On the bacterial protease synthase and sporulation protein PAI 2, the binder covers a largely hydrophobic surface where helices meet strands, with polar side chains along one edge. The binder is a 93-residue miniprotein that reaches this patch with two loops and its first two helices. All structures and binding effects described here are computed, not measured.

Target sequence: MYTPSYFEESRVEVLHDLIDRHSLGVLVTHGGGGLDANHLPFDLQRDGGPLGVLHCHVARVNPVWRDLSDGDEVLVVFRAGEAYISPNWYPSKHERHKQVPTWNYIVAHAHGKVTIRDNAEYVRGVVERLTRRHEASQTIPWSMSDSSESFINTLLQGIVGIEIQVTRLIGKSKLSQNKEVRDILGAGEALRALGEGDISAAMLDHARTMGEPGTT

Starting binder, the first working design: GPLDSDDNFFVEISDRFALTILAIFAGSNQENSPEDKLFFLETLKELAVRNGASREDREEIERIYQNVKRTGKLSKESKRKISAIVERLLAAQ

Predicted structure:
């Protein structure tokens, strides 16, 4: 991923938090059928190594797990927001006419080695952890006890687990960090007015930290 | 739809996926409640119609369904018949 130093995010805790907040990732694979992509919920295990382990699952009828071999390298892409930026939102453009259109966005790339986990215990664990995470805000969380054990066992056999040992973790936060504070504020406020809350909040937070002189 | 839910634990259910679940159910030695047996057979009835099963196969599913409704029991012979019907439906995909 092309990542100028202004936009680089390499802090593992920050990228792990991003993955947990935006856990629907894109699994990119290269197999016998060529390049493919699957959009999957991921369960992050932070203590599974220096960069963590990603767990996911696919339908048994999805060919992706048959097209992979243990130890194959894959890419997982996590997206945490995006917005178009008009140069008209930069005060400096109206003075110098030297700003051009762009997109701002926040992403993480996890490279890793796969292990296929076609077993009920692994798949049950992945689904239980995903369910617990996403049900945590419910007054009465749903759980597998809502159905008979035999019914749940039947459904789990229709799913195959994929384990990914993360070997490289790379982030990019493109938030106009290379611009003057007034230009970041102009674009961030314009996005807020349009209801683009995720990127606008990130841009305005960055501008606030730039405006806080640590030494001056 | 064929399993009441559109998804099986975050994964979309196609007719092919639902037929795979029915193959697992029919091939399992696991004991299911009468309610769960009827649920799977109702799913199979729907899939059989939607995927162009023969009259003979649709009638066999109905006979098996009515027997489970009456007795609560699904024999190994009936499970083998379900598996054969599911295999025919999968092969027609």

## Trial 1: D6F and R16E

The binder's loop residue D6 has no steady target contact, while R16, in helix 1, rests on the target's V61. How do D6F and R16E affect the thermodynamic favourability of binding?

It is predicted to rise, and both edits enter the working design. F6 meets the target's L155 and E16 keeps V61, though the binder's F9 loses the target's I159. Extra hydrophobic burial, the charge reversal or both may help.

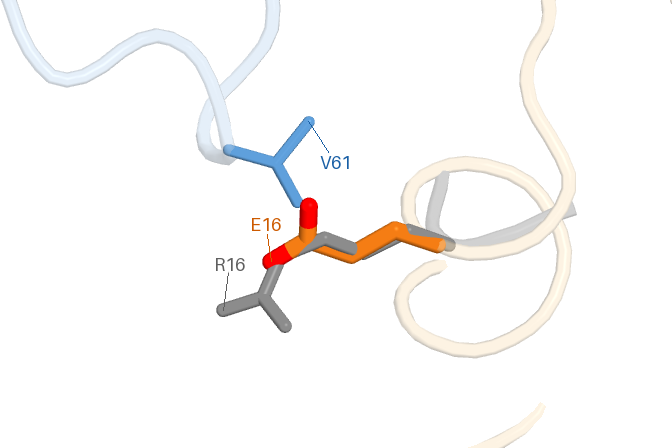
R16E beside the target's V61, with the old side chain gray, the new one orange and target residues blue. Dashes in these pictures mark polar contacts in a single prediction; the description keeps to bonds found in a majority of the models.

## Trial 2: F10H and E16A

The binder's loop residue F10 nestles against the target's P41, H57 and L130, and E16 lies on V61. Is it true that F10H with E16A would leave binding unaffected?

No, predicted binding drops sharply. H10 keeps only P41, and A16 just grazes V61. Both edits give up packing, so either could be responsible.

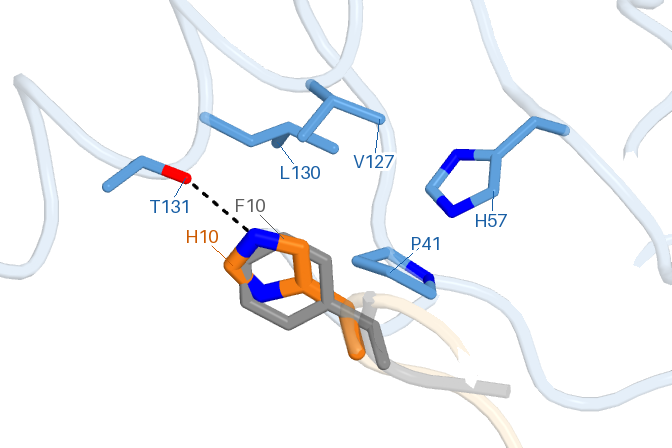
F10H among the target's P41, H57 and L130.

## Trial 3: F17W

In binder helix 1, F17 covers the target's A59, V61 and G158. How does F17W change affinity?

It is expected to lower it greatly. W17 retains only V61, and elsewhere the binder's I24 loses the target's T154 while V11 gains V58. Tryptophan's double ring is probably too bulky here.

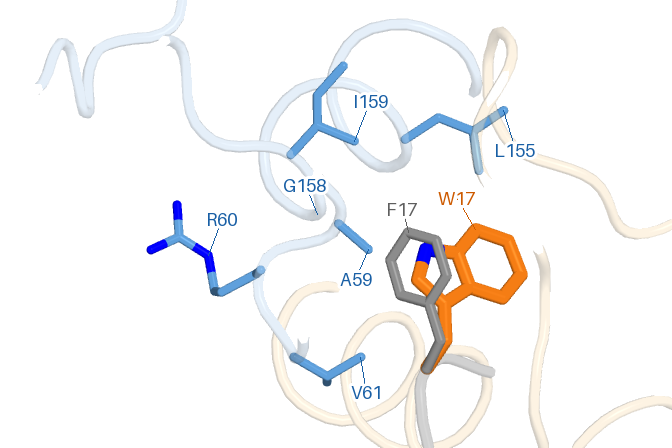
F17W near the target's A59, V61 and G158.

## Trial 4: Q30S and D36M

The binder's loop residue Q30 hydrogen-bonds to the target's N153, T154 and S150 backbone. D36, in binder helix 2, hydrogen-bonds to S148 and touches F151. Is Q30S with D36M an upgrade?

No, it is a large predicted downgrade. S30 has no steady contact, and M36 keeps F151 but loses the S148 bond. Removing these polar links with nothing in return is the likely cost.

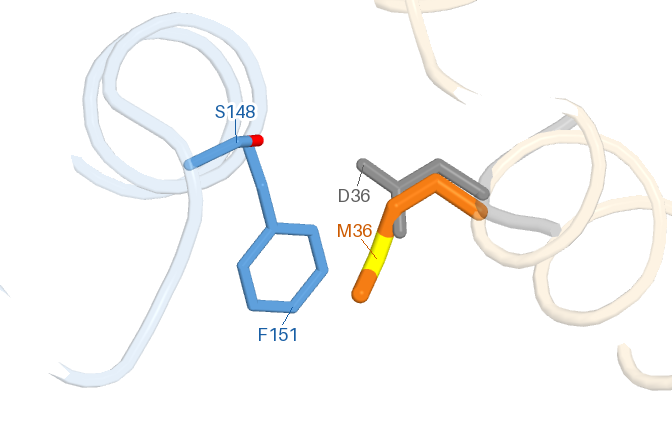
D36M beside the target's S148 and F151.

## Trial 5: F10D

The binder's F10 ring lies against the target's P41, H57 and L130. Weaker or stronger: the binder with F10D?

Much weaker, by prediction. D10 touches only P41, and neighbouring F9 loses both its backbone hydrogen bond to H57 and its contact with the target's I152. A short, charged side chain seems to unsettle the loop in this greasy spot.

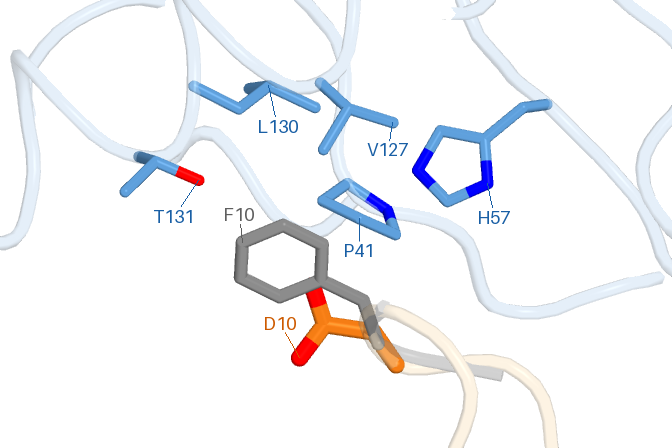
F10D among the target's P41, H57 and L130.

## Trial 6: F10L and F39D

The binder's F10 contacts the target's P41, H57 and L130, while F39, in helix 2, leans on the target's F151. How would you describe the impact of F10L and F39D on binding?

Strongly negative, as modelled. L10 holds only P41 and D39 has no steady partner, although the binder's V11 gains the target's I159. Losing the reach of one or both rings probably outweighs that gain.

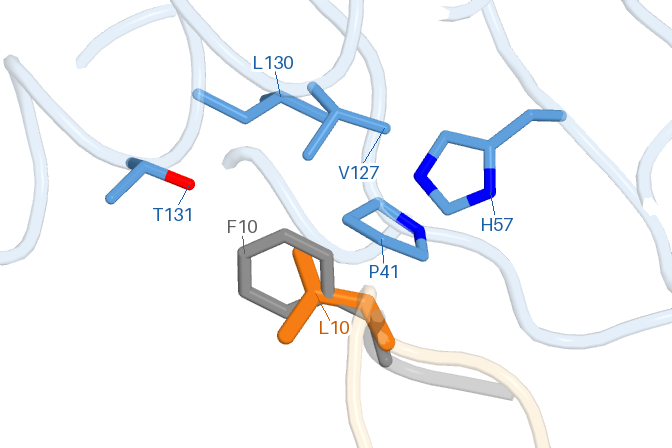
F10L near the target's P41, H57 and L130.

## Trial 7: E16K

The binder's E16 sits against the target's V61. What does E16K do to the favourability of binding?

Computed favourability goes down. K16 still touches V61, so the contacts don't explain it, but the result suggests that this position prefers negative charge to positive.

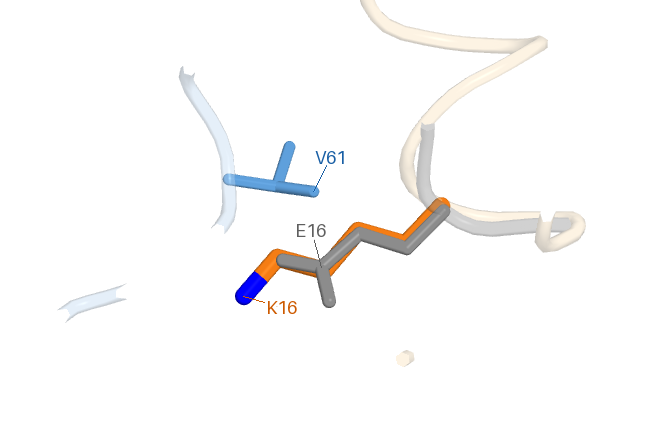
E16K beside the target's V61.

## Trial 8: I24K and F39I

In binder helix 1, I24 touches the target's T154 and Q157, while F39 meets F151 from helix 2. Would I24K with F39I leave binding unaffected?

No, binding is predicted to fall steeply. K24 keeps Q157 but trades T154 for the target's R60, bringing two positive charges together, and I39 loses F151. Repulsion and lost packing may both contribute.

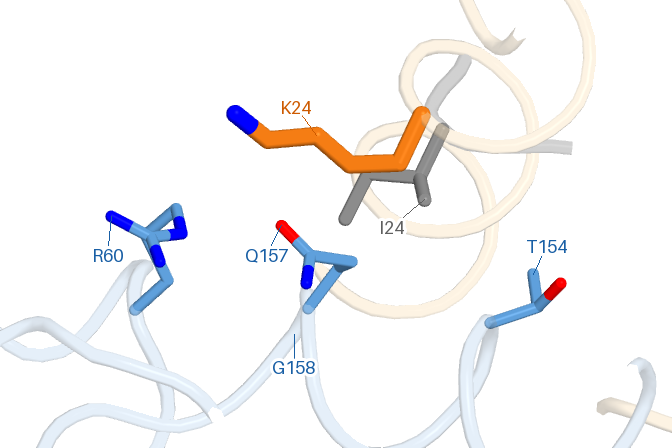
I24K near the target's R60, T154 and Q157.

## Trial 9: S78D and A91R

S78 and A91, in binder helix 4, make no steady contact with the target. How do S78D and A91R change affinity?

Predicted affinity is about the same, and neither edit is kept. The new side chains also stay off the target, which probably explains why.

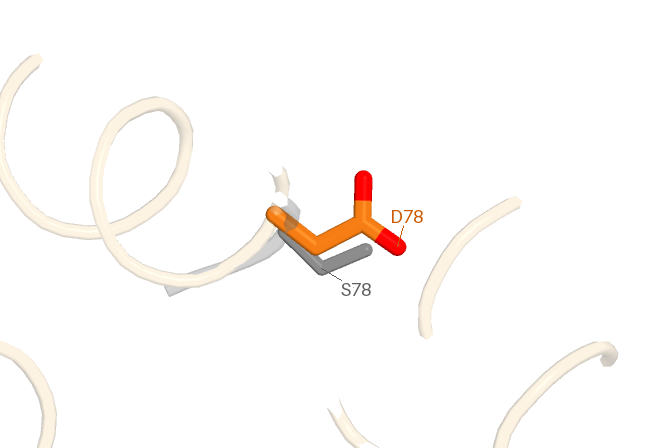
S78D, with no target residue close enough to draw.

## Trial 10: V11A and F17L

The binder's loop residue V11 touches the target's A59, and F17 spans A59, V61 and G158. Is V11A with F17L an upgrade?

No, it is a severe predicted downgrade, and the binder can no longer be placed reliably on the target. Shrinking both side chains around A59 may remove a shared support.

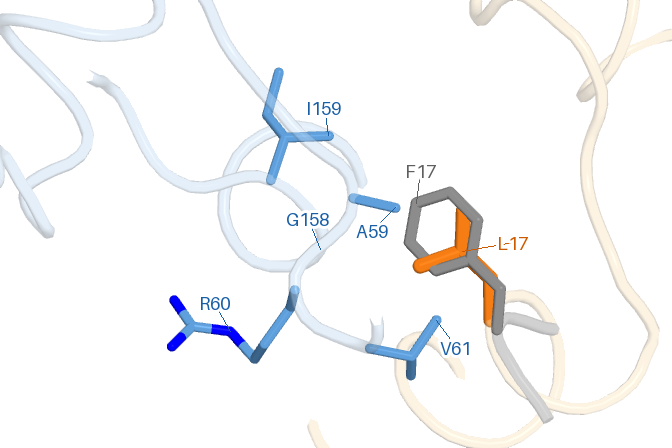
F17L with the target's A59, V61 and G158.

## Trial 11: D7S and S33P

In the binder's loops, D7 only brushes the target's L155, and S33 has no steady partner. Weaker or stronger: the binder with D7S and S33P?

Stronger, by prediction, so both join the working design. S7 still only brushes L155, P33 settles against the target's S148, and the binder's V11 gains I159. Proline may stiffen its loop in a useful shape, though removing the charge at position 7 could also matter.

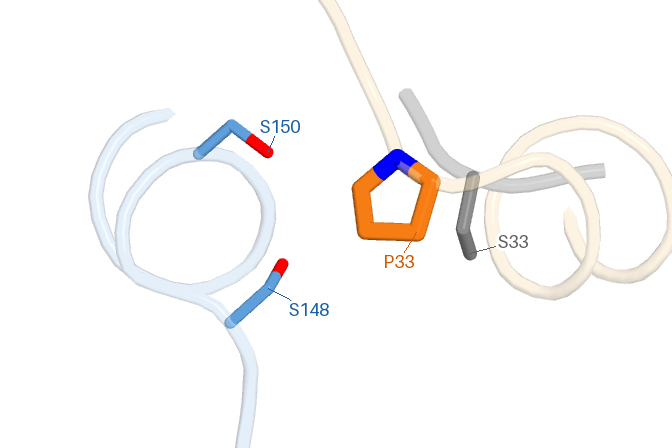
S33P beside the target's S148 and S150.

## Trial 12: Q30M and N32Y

The binder's Q30 hydrogen-bonds to the target's S150, N153 and T154, and its loop neighbour N32 bonds to S150. What impact do Q30M and N32Y have on binding?

The computed impact is negligible, and the working design stays as it is. M30 lies against S150 and N153, while Y32 touches S150 and hydrogen-bonds to T154. The binder's V11 loses I159. New packing and a replacement bond seem to offset the losses.

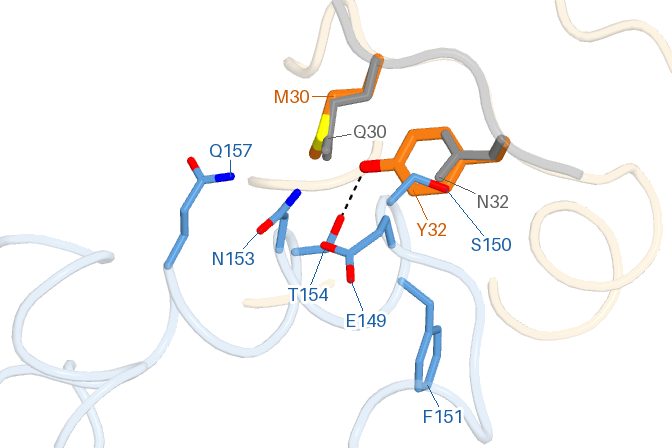
Q30M and N32Y near the target's S150, N153 and T154.

## Trial 13: F39E

In the current working design, F39 has no steady target contact. How does F39E affect the thermodynamic favourability of binding?

It is predicted to fall a long way. E39 has no steady contact either, so contacts offer no explanation. A charge may be unwelcome near the target's F151, or the ring may support the binder's own fold.

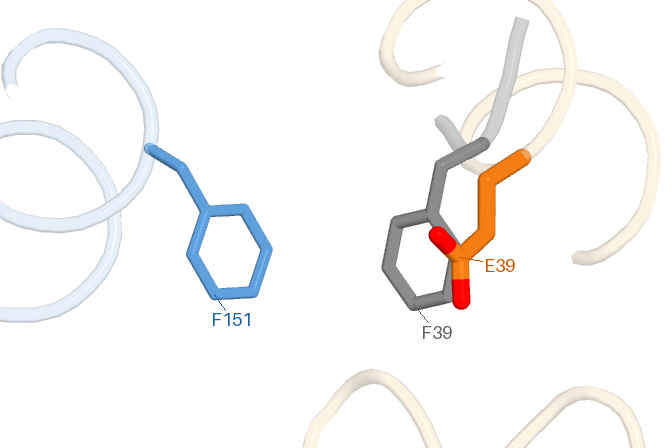
F39E near the target's F151.

## Trial 14: F17H

The binder's F17 rests across the target's A59, V61 and G158. Is it true that F17H would leave binding unaffected?

No, predicted binding rises, and H17 enters the working design. It keeps the same partners, while the binder's F10 gains the target's V127 and I21 gains T154. A smaller ring that is still flat may let the surrounding residues fit more closely.

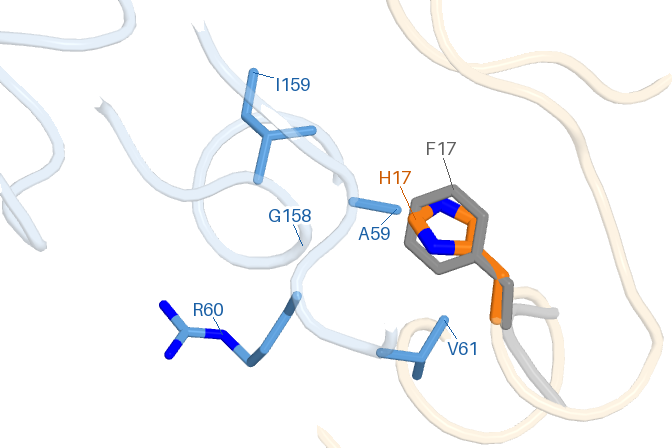
F17H near the target's A59, V61 and G158.

## Trial 15: F10L and V11E

The binder's F10 now touches the target's P41, H57, V127 and L130, and V11 reaches V58, A59 and I159. How do F10L and V11E change affinity?

They are expected to lower it greatly. The binder shifts, leaving L10 on the target's L155 and E11 without a steady partner. Its N8 loses its hold on L155 and F6 loses F151, although D36 and F39 pick up F151. The loop has probably lost its hydrophobic anchoring.

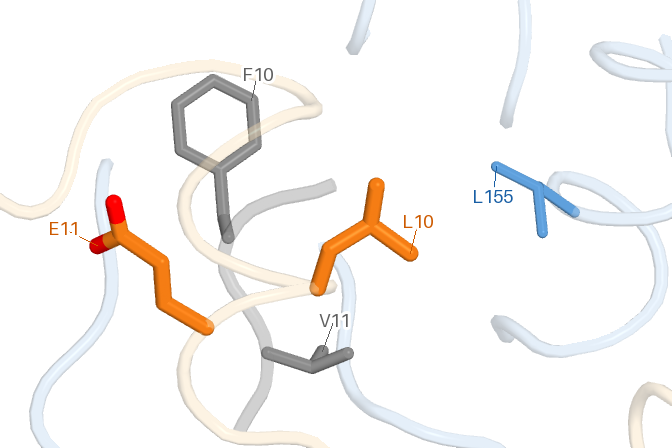
F10L and V11E near the target's L155, with the old binder laid onto the new pose.

## Trial 16: I21R and F39Y

I21, in binder helix 1, lies on the target's T154 and L155, while F39 has no steady contact. Is I21R with F39Y an upgrade?

No, it is a predicted downgrade. Y39 reaches the target's F151 and the binder's F40 gains T154, but R21 keeps only L155. The binder's F6 also loses F151 and L155, and F10 loses V127. A long, charged arginine may disturb this packing, though tyrosine could share the blame.

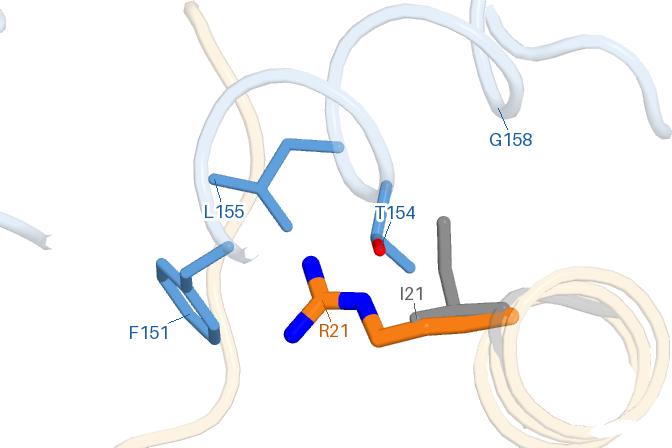
I21R among the target's F151, T154 and L155.

## Trial 17: E31V

The binder's loop residue E31 only skims the target's S150. Weaker or stronger: the binder with E31V?

Neither, as modelled, and the edit is not kept. V31 skims S150 just as lightly, suggesting that this side chain contributes little.

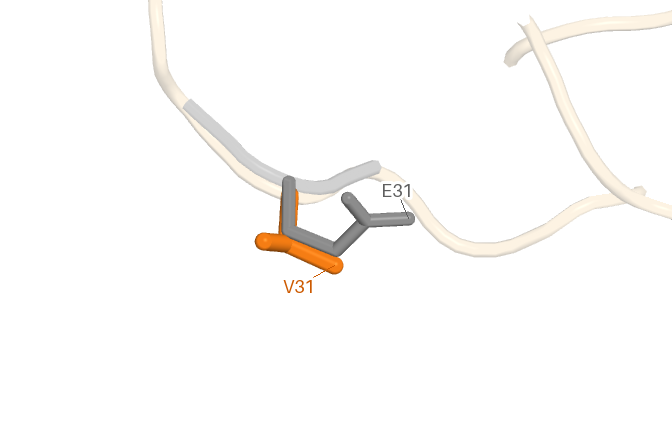
E31V, with no target residue near enough to show.

## What the target wants

The best design comes from trial 14 and carries D6F, D7S, R16E, F17H and S33P. It is predicted to bind far better than the start, with a confidently modelled interface.

Final sequence: GPLDSFSNFFVEISDEHALTILAIFAGSNQENPPEDKLFFLETLKELAVRNGASREDREEIERIYQNVKRTGKLSKESKRKISAIVERLLAAQ

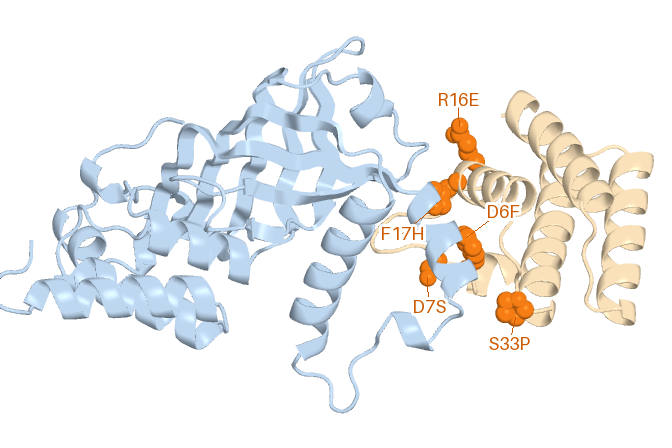
The final complex, with the target pale blue, the binder pale orange and side chains that differ from the start as orange spheres.

The predictions favour a hydrophobic first loop on the binder. F9 sits among the target's V127, W142, M144, I152, L155 and L156, supported by phenylalanines at binder positions 6 and 10 and valine at 11. Hydrogen bonds from N8 and the F9 backbone tie this loop to the target.

In binder helix 1, they favour a compact ring at 17, with histidine the best tried, glutamate over lysine at 16, and isoleucines at 21 and 24. The target's polar edge is met by the binder's Q30, N32, P33 and D36, though methionine at 30 paired with tyrosine at 32 does about as well. In helix 2, F40 covers the target's F151, and phenylalanine remains the favoured choice at 39 even without a steady contact.

The predictions argue against aspartate at binder position 10, tryptophan at 17 and glutamate at 39. Paired edits also caution, less directly, against other replacements at 10, charge at 11 or 21, and a positive side chain near the target's R60.